Scientist: The target is a bacterial bacteriophage tail tape measure C-terminal domain-containing protein, or possibly one domain of it, and the design is a 79-residue minibinder.

Target: MQIDLSQLIADMKAAASQALGNDVSVLRGFSERQLQAIAQQADFVASGILSGQISAETRDFFLDSLEDMTLNFVRTLRGLLMVTIEKVWNAMVGVIWQAISKVTQLVLPLPSLG

Starting design: MTKKEKIAFFSKFLVGIKNLPPEEIKKNVKTIVKLFEDPKFSEEQIKIAASTLLGFEDDKEVDKALKFLKEIKDADDDN

How does the binder sit?

Colleague: The structures are models, and every outcome is predicted from them rather than measured. Binder helix 1 lays Phe9, Phe10 and Phe13 across a mostly helical patch that includes target Phe44, Phe61 and Phe62. Helix 4 also meets Phe61 and Phe62, along with the target's acidic Glu57, Asp60 and Asp64.

Scientist: Each round modifies the current lead, for now the starting design. Binder Ala65 rests against target Phe61. What does A65F do?

Colleague: It ranks far lower, and the binder cannot be placed reliably. There is probably no room for a ring here.

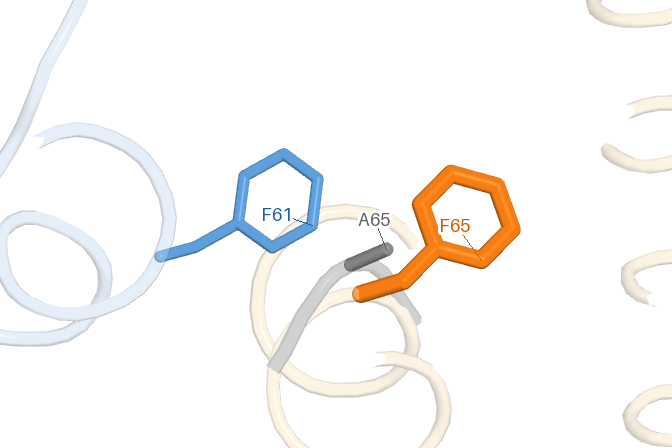
A65F beside target Phe61, with the old side chain gray, the new one orange and the target blue. The close-ups each come from a single predicted structure, whose polar contacts are dashed; the text goes by what most predictions agree on, which may be fewer bonds.

Scientist: Binder Phe13 contacts target Gln41, Phe44, Val45, Phe61, Phe62 and Ser65, and its backbone hydrogen-bonds to Gln41. What about F13L?

Colleague: That is predicted to weaken binding greatly, and no dependable arrangement emerges. Leucine is hydrophobic, but likely cannot fill the site as a flat ring does.

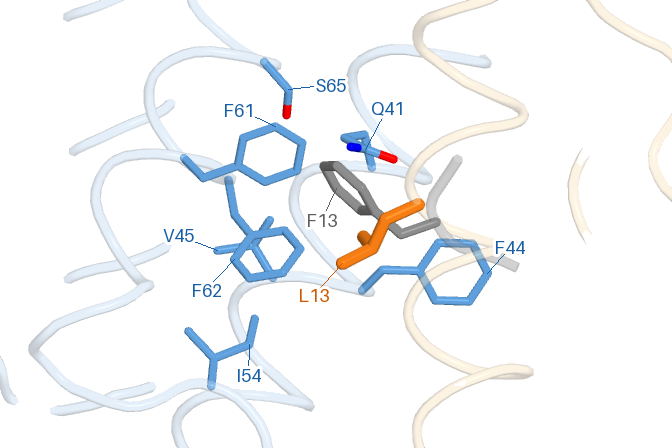
F13L among target Gln41, Phe44, Val45, Phe61 and Phe62.

Scientist: E61D shortens binder Glu61, which lies against the target's Phe61. How does it fare?

Colleague: It ranks lower. The aspartate loses that contact and sits near target Asp64 and Asp68, where like charges presumably repel.

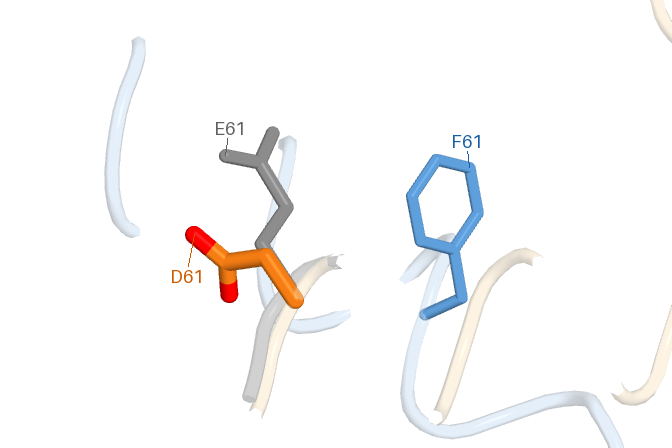
E61D beside target Phe61.

Scientist: And F13Y, adding a hydroxyl to the binder ring that sits among the target's phenylalanines?

Colleague: It is predicted to destabilize the complex severely, leaving the binder's position uncertain. Taken with leucine, this suggests a site closely fitted to phenylalanine.

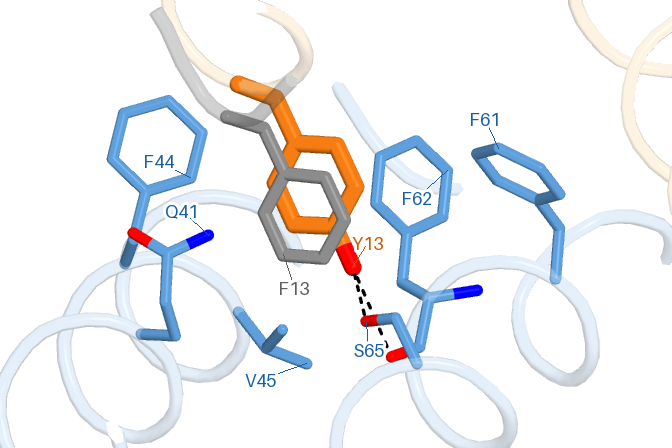
F13Y among target Phe44, Val45, Phe61, Phe62 and Ser65.

Scientist: Binder Phe10 leans on target Phe61 and Phe62. What happens with F10A?

Colleague: The design ranks far lower, with no trustworthy placement. Removing the ring probably leaves a gap in the hydrophobic interface.

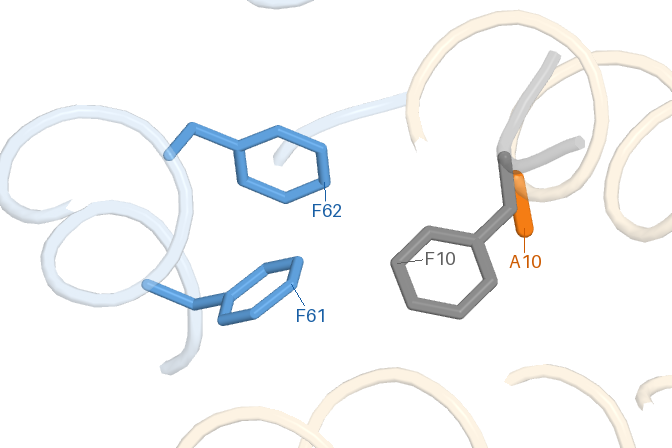
F10A beside target Phe61 and Phe62.

Scientist: What about F10V, facing those same rings?

Colleague: It ranks lower. Valine only grazes target Phe62, and binder Glu61 loses contact with target Phe61. The side chain seems too short.

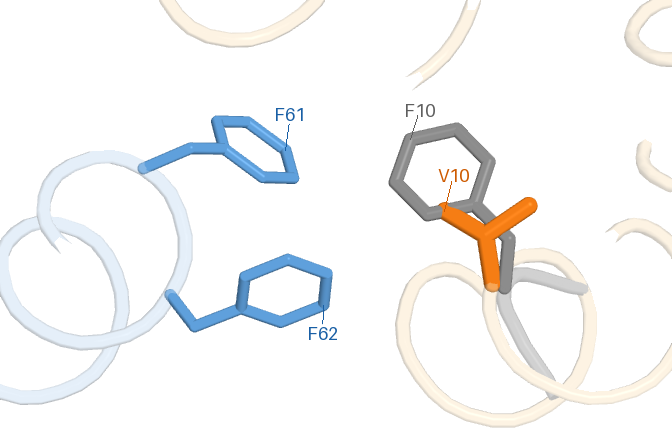
F10V beside target Phe61 and Phe62.

Scientist: E61M swaps the binder glutamate on target Phe61 for methionine. What follows?

Colleague: This is predicted to strengthen binding and becomes the current lead. Methionine keeps that contact and also reaches target Asp64 and Ser65. A long, uncharged chain likely suits a ring bordered by acids.

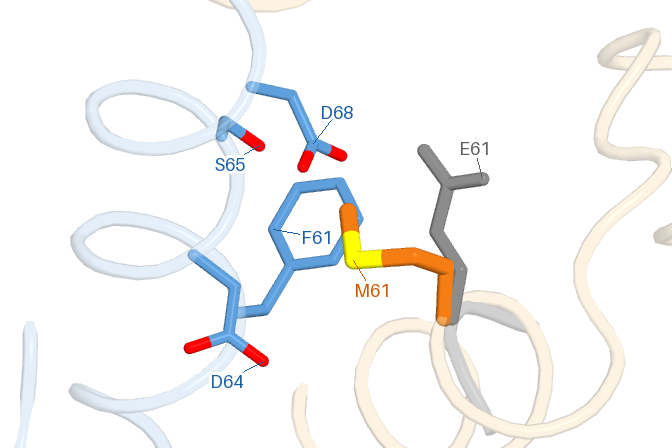
E61M with target Phe61, Asp64, Ser65 and Asp68.

Scientist: Binder Ile17, in helix 1, touches target Gln41 and Met69. How does I17Y compare?

Colleague: It ranks about the same and is not kept. Tyrosine contacts target Phe61, Ser65, Asp68 and Met69 and hydrogen-bonds to Asp68. However, it leaves Gln41, and binder Lys6 loses its bond to the backbone of target Gln53, so gains and losses may cancel.

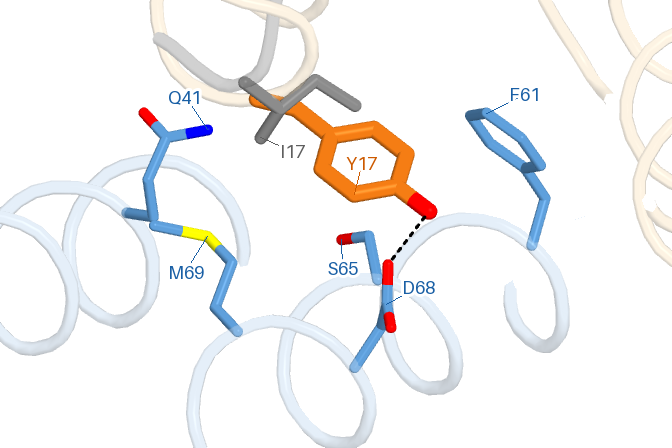
I17Y with target Gln41, Phe61, Ser65, Asp68 and Met69.

Scientist: In helix 4, binder Glu71 hydrogen-bonds to target Ser55 and touches Thr58, while lying near the like-charged Glu57. What does E71G do?

Colleague: It is predicted to weaken binding. Glycine makes no lasting contact, and that loss apparently outweighs any relief from repulsion. It may also loosen the helix.

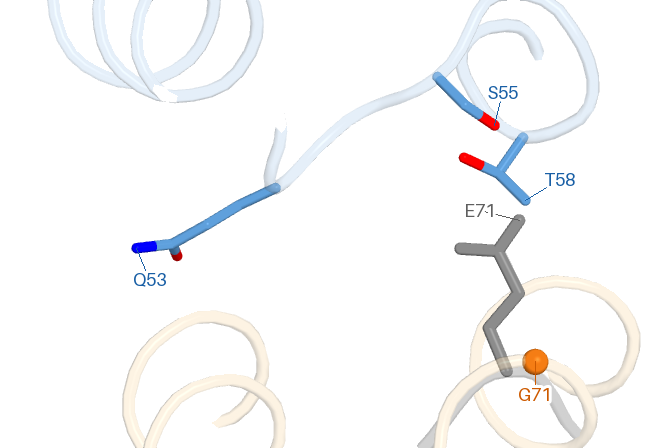
E71G with target Gln53, Ser55 and Thr58.

Scientist: And K6T, replacing the binder lysine that bonds to the backbone of target Gln53?

Colleague: That ranks lower. Threonine, probably too short, has no persistent contact, and binder Lys67 loses its salt bridge to target Asp60.

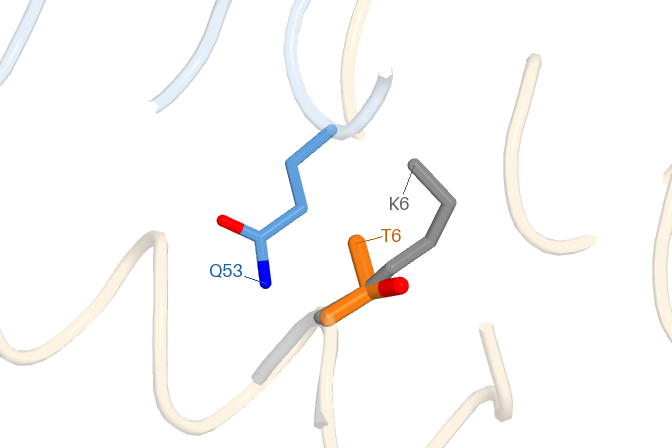
K6T beside target Gln53.

Scientist: Binder Lys64 lies along target Asp60, Phe61 and Asp64, forming a salt bridge with Asp64. What about K64R?

Colleague: The replacement is predicted to destabilize the complex. Yet arginine keeps those neighbors and bridges both aspartates, so the contacts do not explain the result.

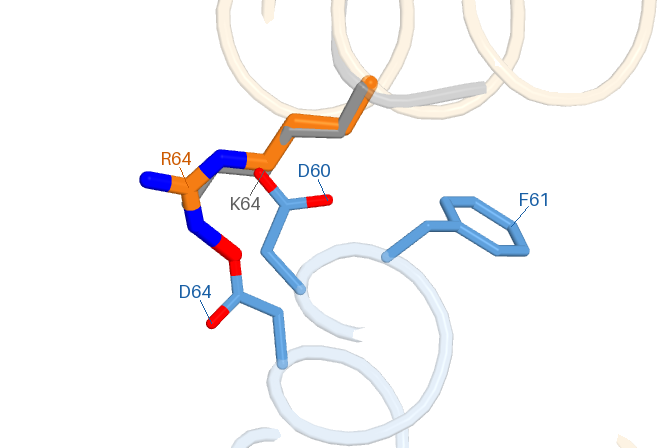
K64R with target Asp60, Phe61 and Asp64.

Scientist: This round combines I17F and D59G. Binder Ile17 meets target Gln41 and Met69, while binder Asp59, in helix 4, has no regular target partner. How does the pair do?

Colleague: It ranks lower. Phe17 touches target Ser65 and Met69, Gly59 stays unengaged, and binder Lys6 loses its bond to target Gln53. Either the ring's fit or a glycine in the helix could be responsible.

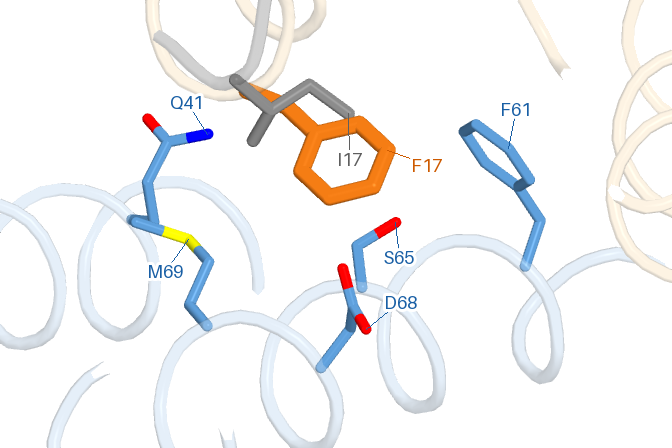
I17F with target Gln41, Phe61, Ser65, Asp68 and Met69.

Scientist: What if binder Phe10, against target Phe61 and Phe62, undergoes F10L?

Colleague: That is predicted to weaken binding. Leucine merely brushes both rings, and the bond from binder Lys6 to target Gln53 disappears. Hydrophobicity alone seems insufficient without the ring's reach.

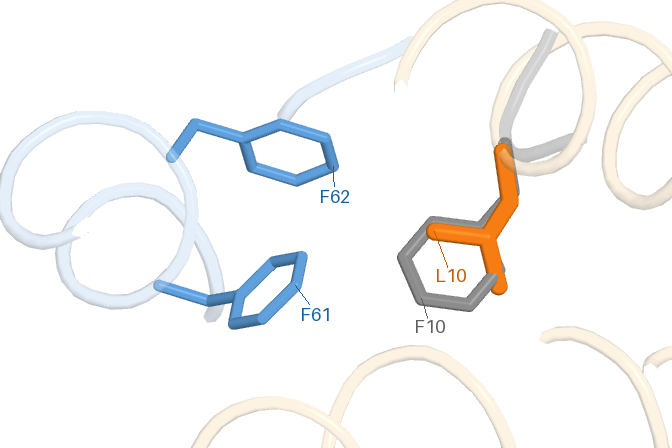
F10L beside target Phe61 and Phe62.

Scientist: Binder Phe68, in helix 4, sits against target Thr58 and Phe62. What comes of F68Y?

Colleague: It ranks higher and joins E61M in the current lead. Tyrosine retains both contacts and hydrogen-bonds to the backbone of target Gln53. The likely benefit is a polar link added without sacrificing packing.

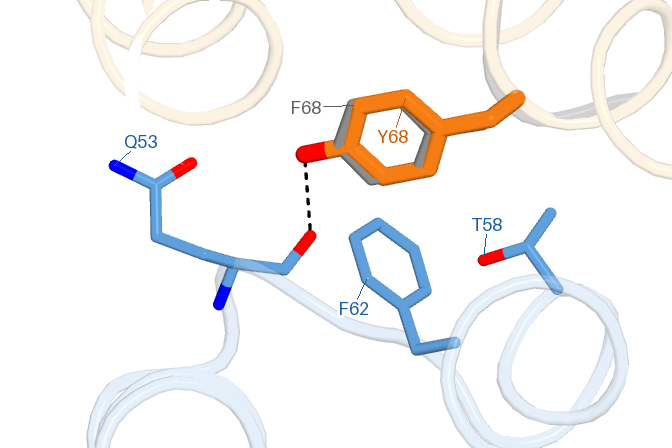
F68Y with target Gln53, Thr58 and Phe62.

Scientist: Binder Met61 covers target Phe61, Asp64 and Ser65. And M61H?

Colleague: Histidine is predicted to destabilize the complex. It makes only glancing contact with target Phe61, Asp64 and Asp68, perhaps because a rigid, polar ring cannot follow the surface as methionine does.

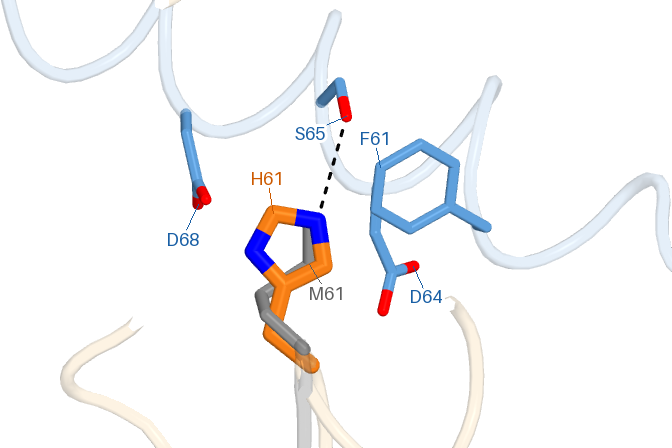
M61H with target Phe61, Asp64, Ser65 and Asp68.

Scientist: F10S puts serine where the binder's ring meets target Phe61 and Phe62. Where does it rank?

Colleague: Far lower, with no reliable bound arrangement. Like alanine, serine is presumably too small to cover those rings, and it is polar too.

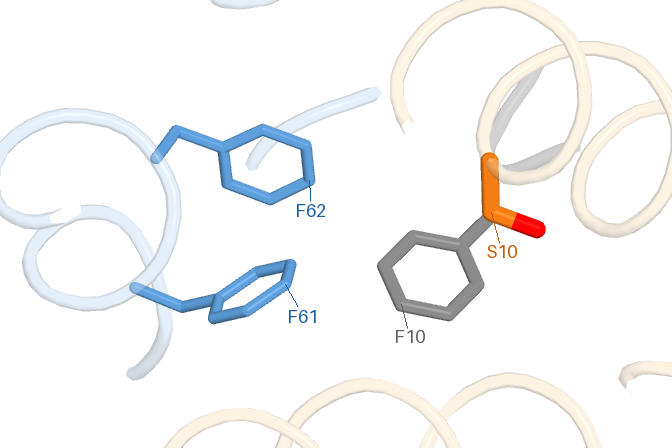
F10S beside target Phe61 and Phe62.

Scientist: Next come F9Y and D59E together. Binder Phe9 contacts target Phe44, Gly48, Gln53, Ile54 and Phe62, while binder Asp59 still lacks a partner. What is the result?

Colleague: The pair is predicted to strengthen binding, and both enter the current lead. Tyr9 keeps the ring's contacts and hydrogen-bonds to the backbone of target Phe44, while Glu59 makes no consistent contact. Binder Tyr68 gains another bond to target Gln53, and binder Met61 leaves target Ser65. The new hydroxyl is a plausible contributor, but neither replacement appears alone, so the credit cannot be assigned.

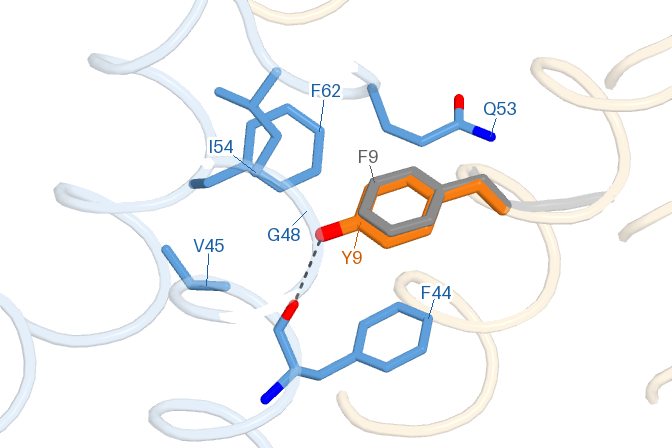
F9Y with target Phe44, Gly48, Gln53, Ile54 and Phe62.

Scientist: What about F13P with E71D? Binder Phe13 sits among the target's phenylalanines, and binder Glu71 engages target Ser55 and Thr58.

Colleague: Together they rank far lower, and the binder has no convincing placement. Proline removes the ring and may distort helix 1, while aspartate may fall short of target Ser55, but their effects cannot be separated.

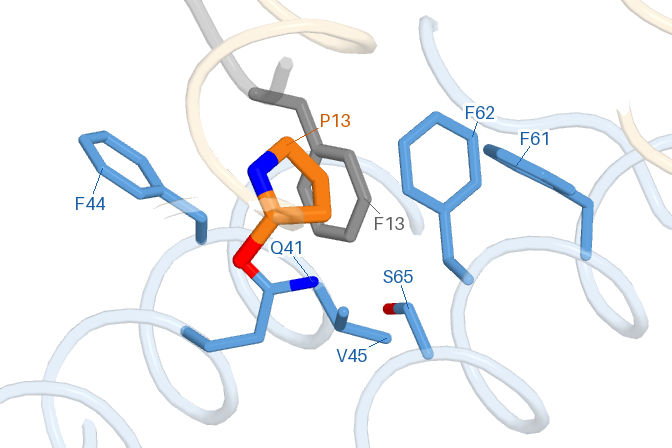
F13P among target Gln41, Phe44, Val45, Phe61 and Phe62.

Scientist: Binder Lys6 still bonds to the backbone of target Gln53. What does K6L do?

Colleague: Predicted binding is essentially unchanged, so lysine stays. Leucine rests against Gln53 without that bond, and binder Tyr68 loses its newer bond to Gln53. Packing may compensate here in a way that threonine cannot.

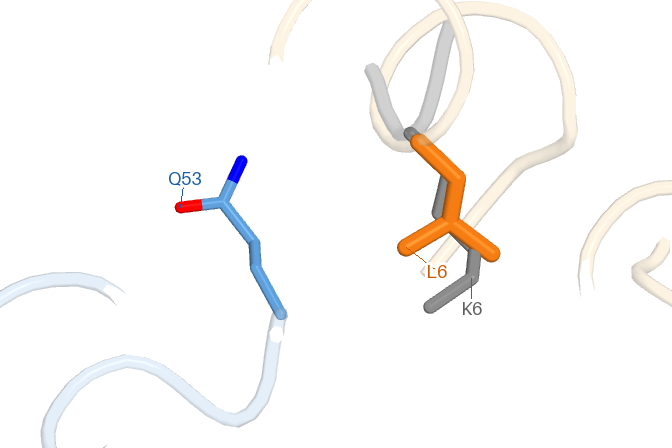
K6L beside target Gln53.

Scientist: Which design is best overall?

Colleague: The one carrying F9Y, D59E, E61M and F68Y. It ranks far higher than the start, and its interface is predicted with confidence.

Final design: MTKKEKIAYFSKFLVGIKNLPPEEIKKNVKTIVKLFEDPKFSEEQIKIAASTLLGFEDEKMVDKALKYLKEIKDADDDN

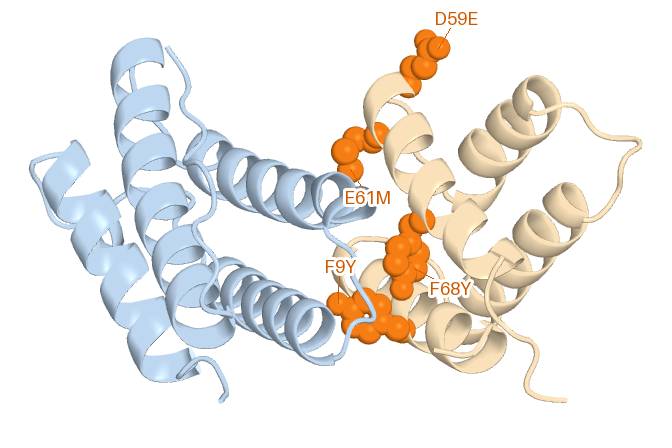
The final complex, with the target pale blue, the binder pale orange and side chains that differ from the start as orange spheres.

Scientist: So what does this target want from a binder?

Colleague: The predictions favor an aromatic core over target Phe44, Phe61 and Phe62, with phenylalanine at binder positions 10 and 13. Tyrosine fits where its hydroxyl can reach the target backbone, at 68 and apparently at 9, though the evidence for 9 comes paired with D59E.

Around that core, they favor flexible, uncharged methionine at binder position 61, lysine at 64, a small alanine at 65 and glutamate at 71. There is some latitude at 6, for lysine or leucine, and at 17, for isoleucine or tyrosine.

They disfavor shrinking binder Phe10 or Phe13, adding a hydroxyl at 13, crowding 65, placing aspartate or histidine at 61, and cutting back 6 or 71 until contact is lost. An extra hydrogen bond or salt bridge does not by itself ensure stronger predicted binding, as I17Y and K64R show.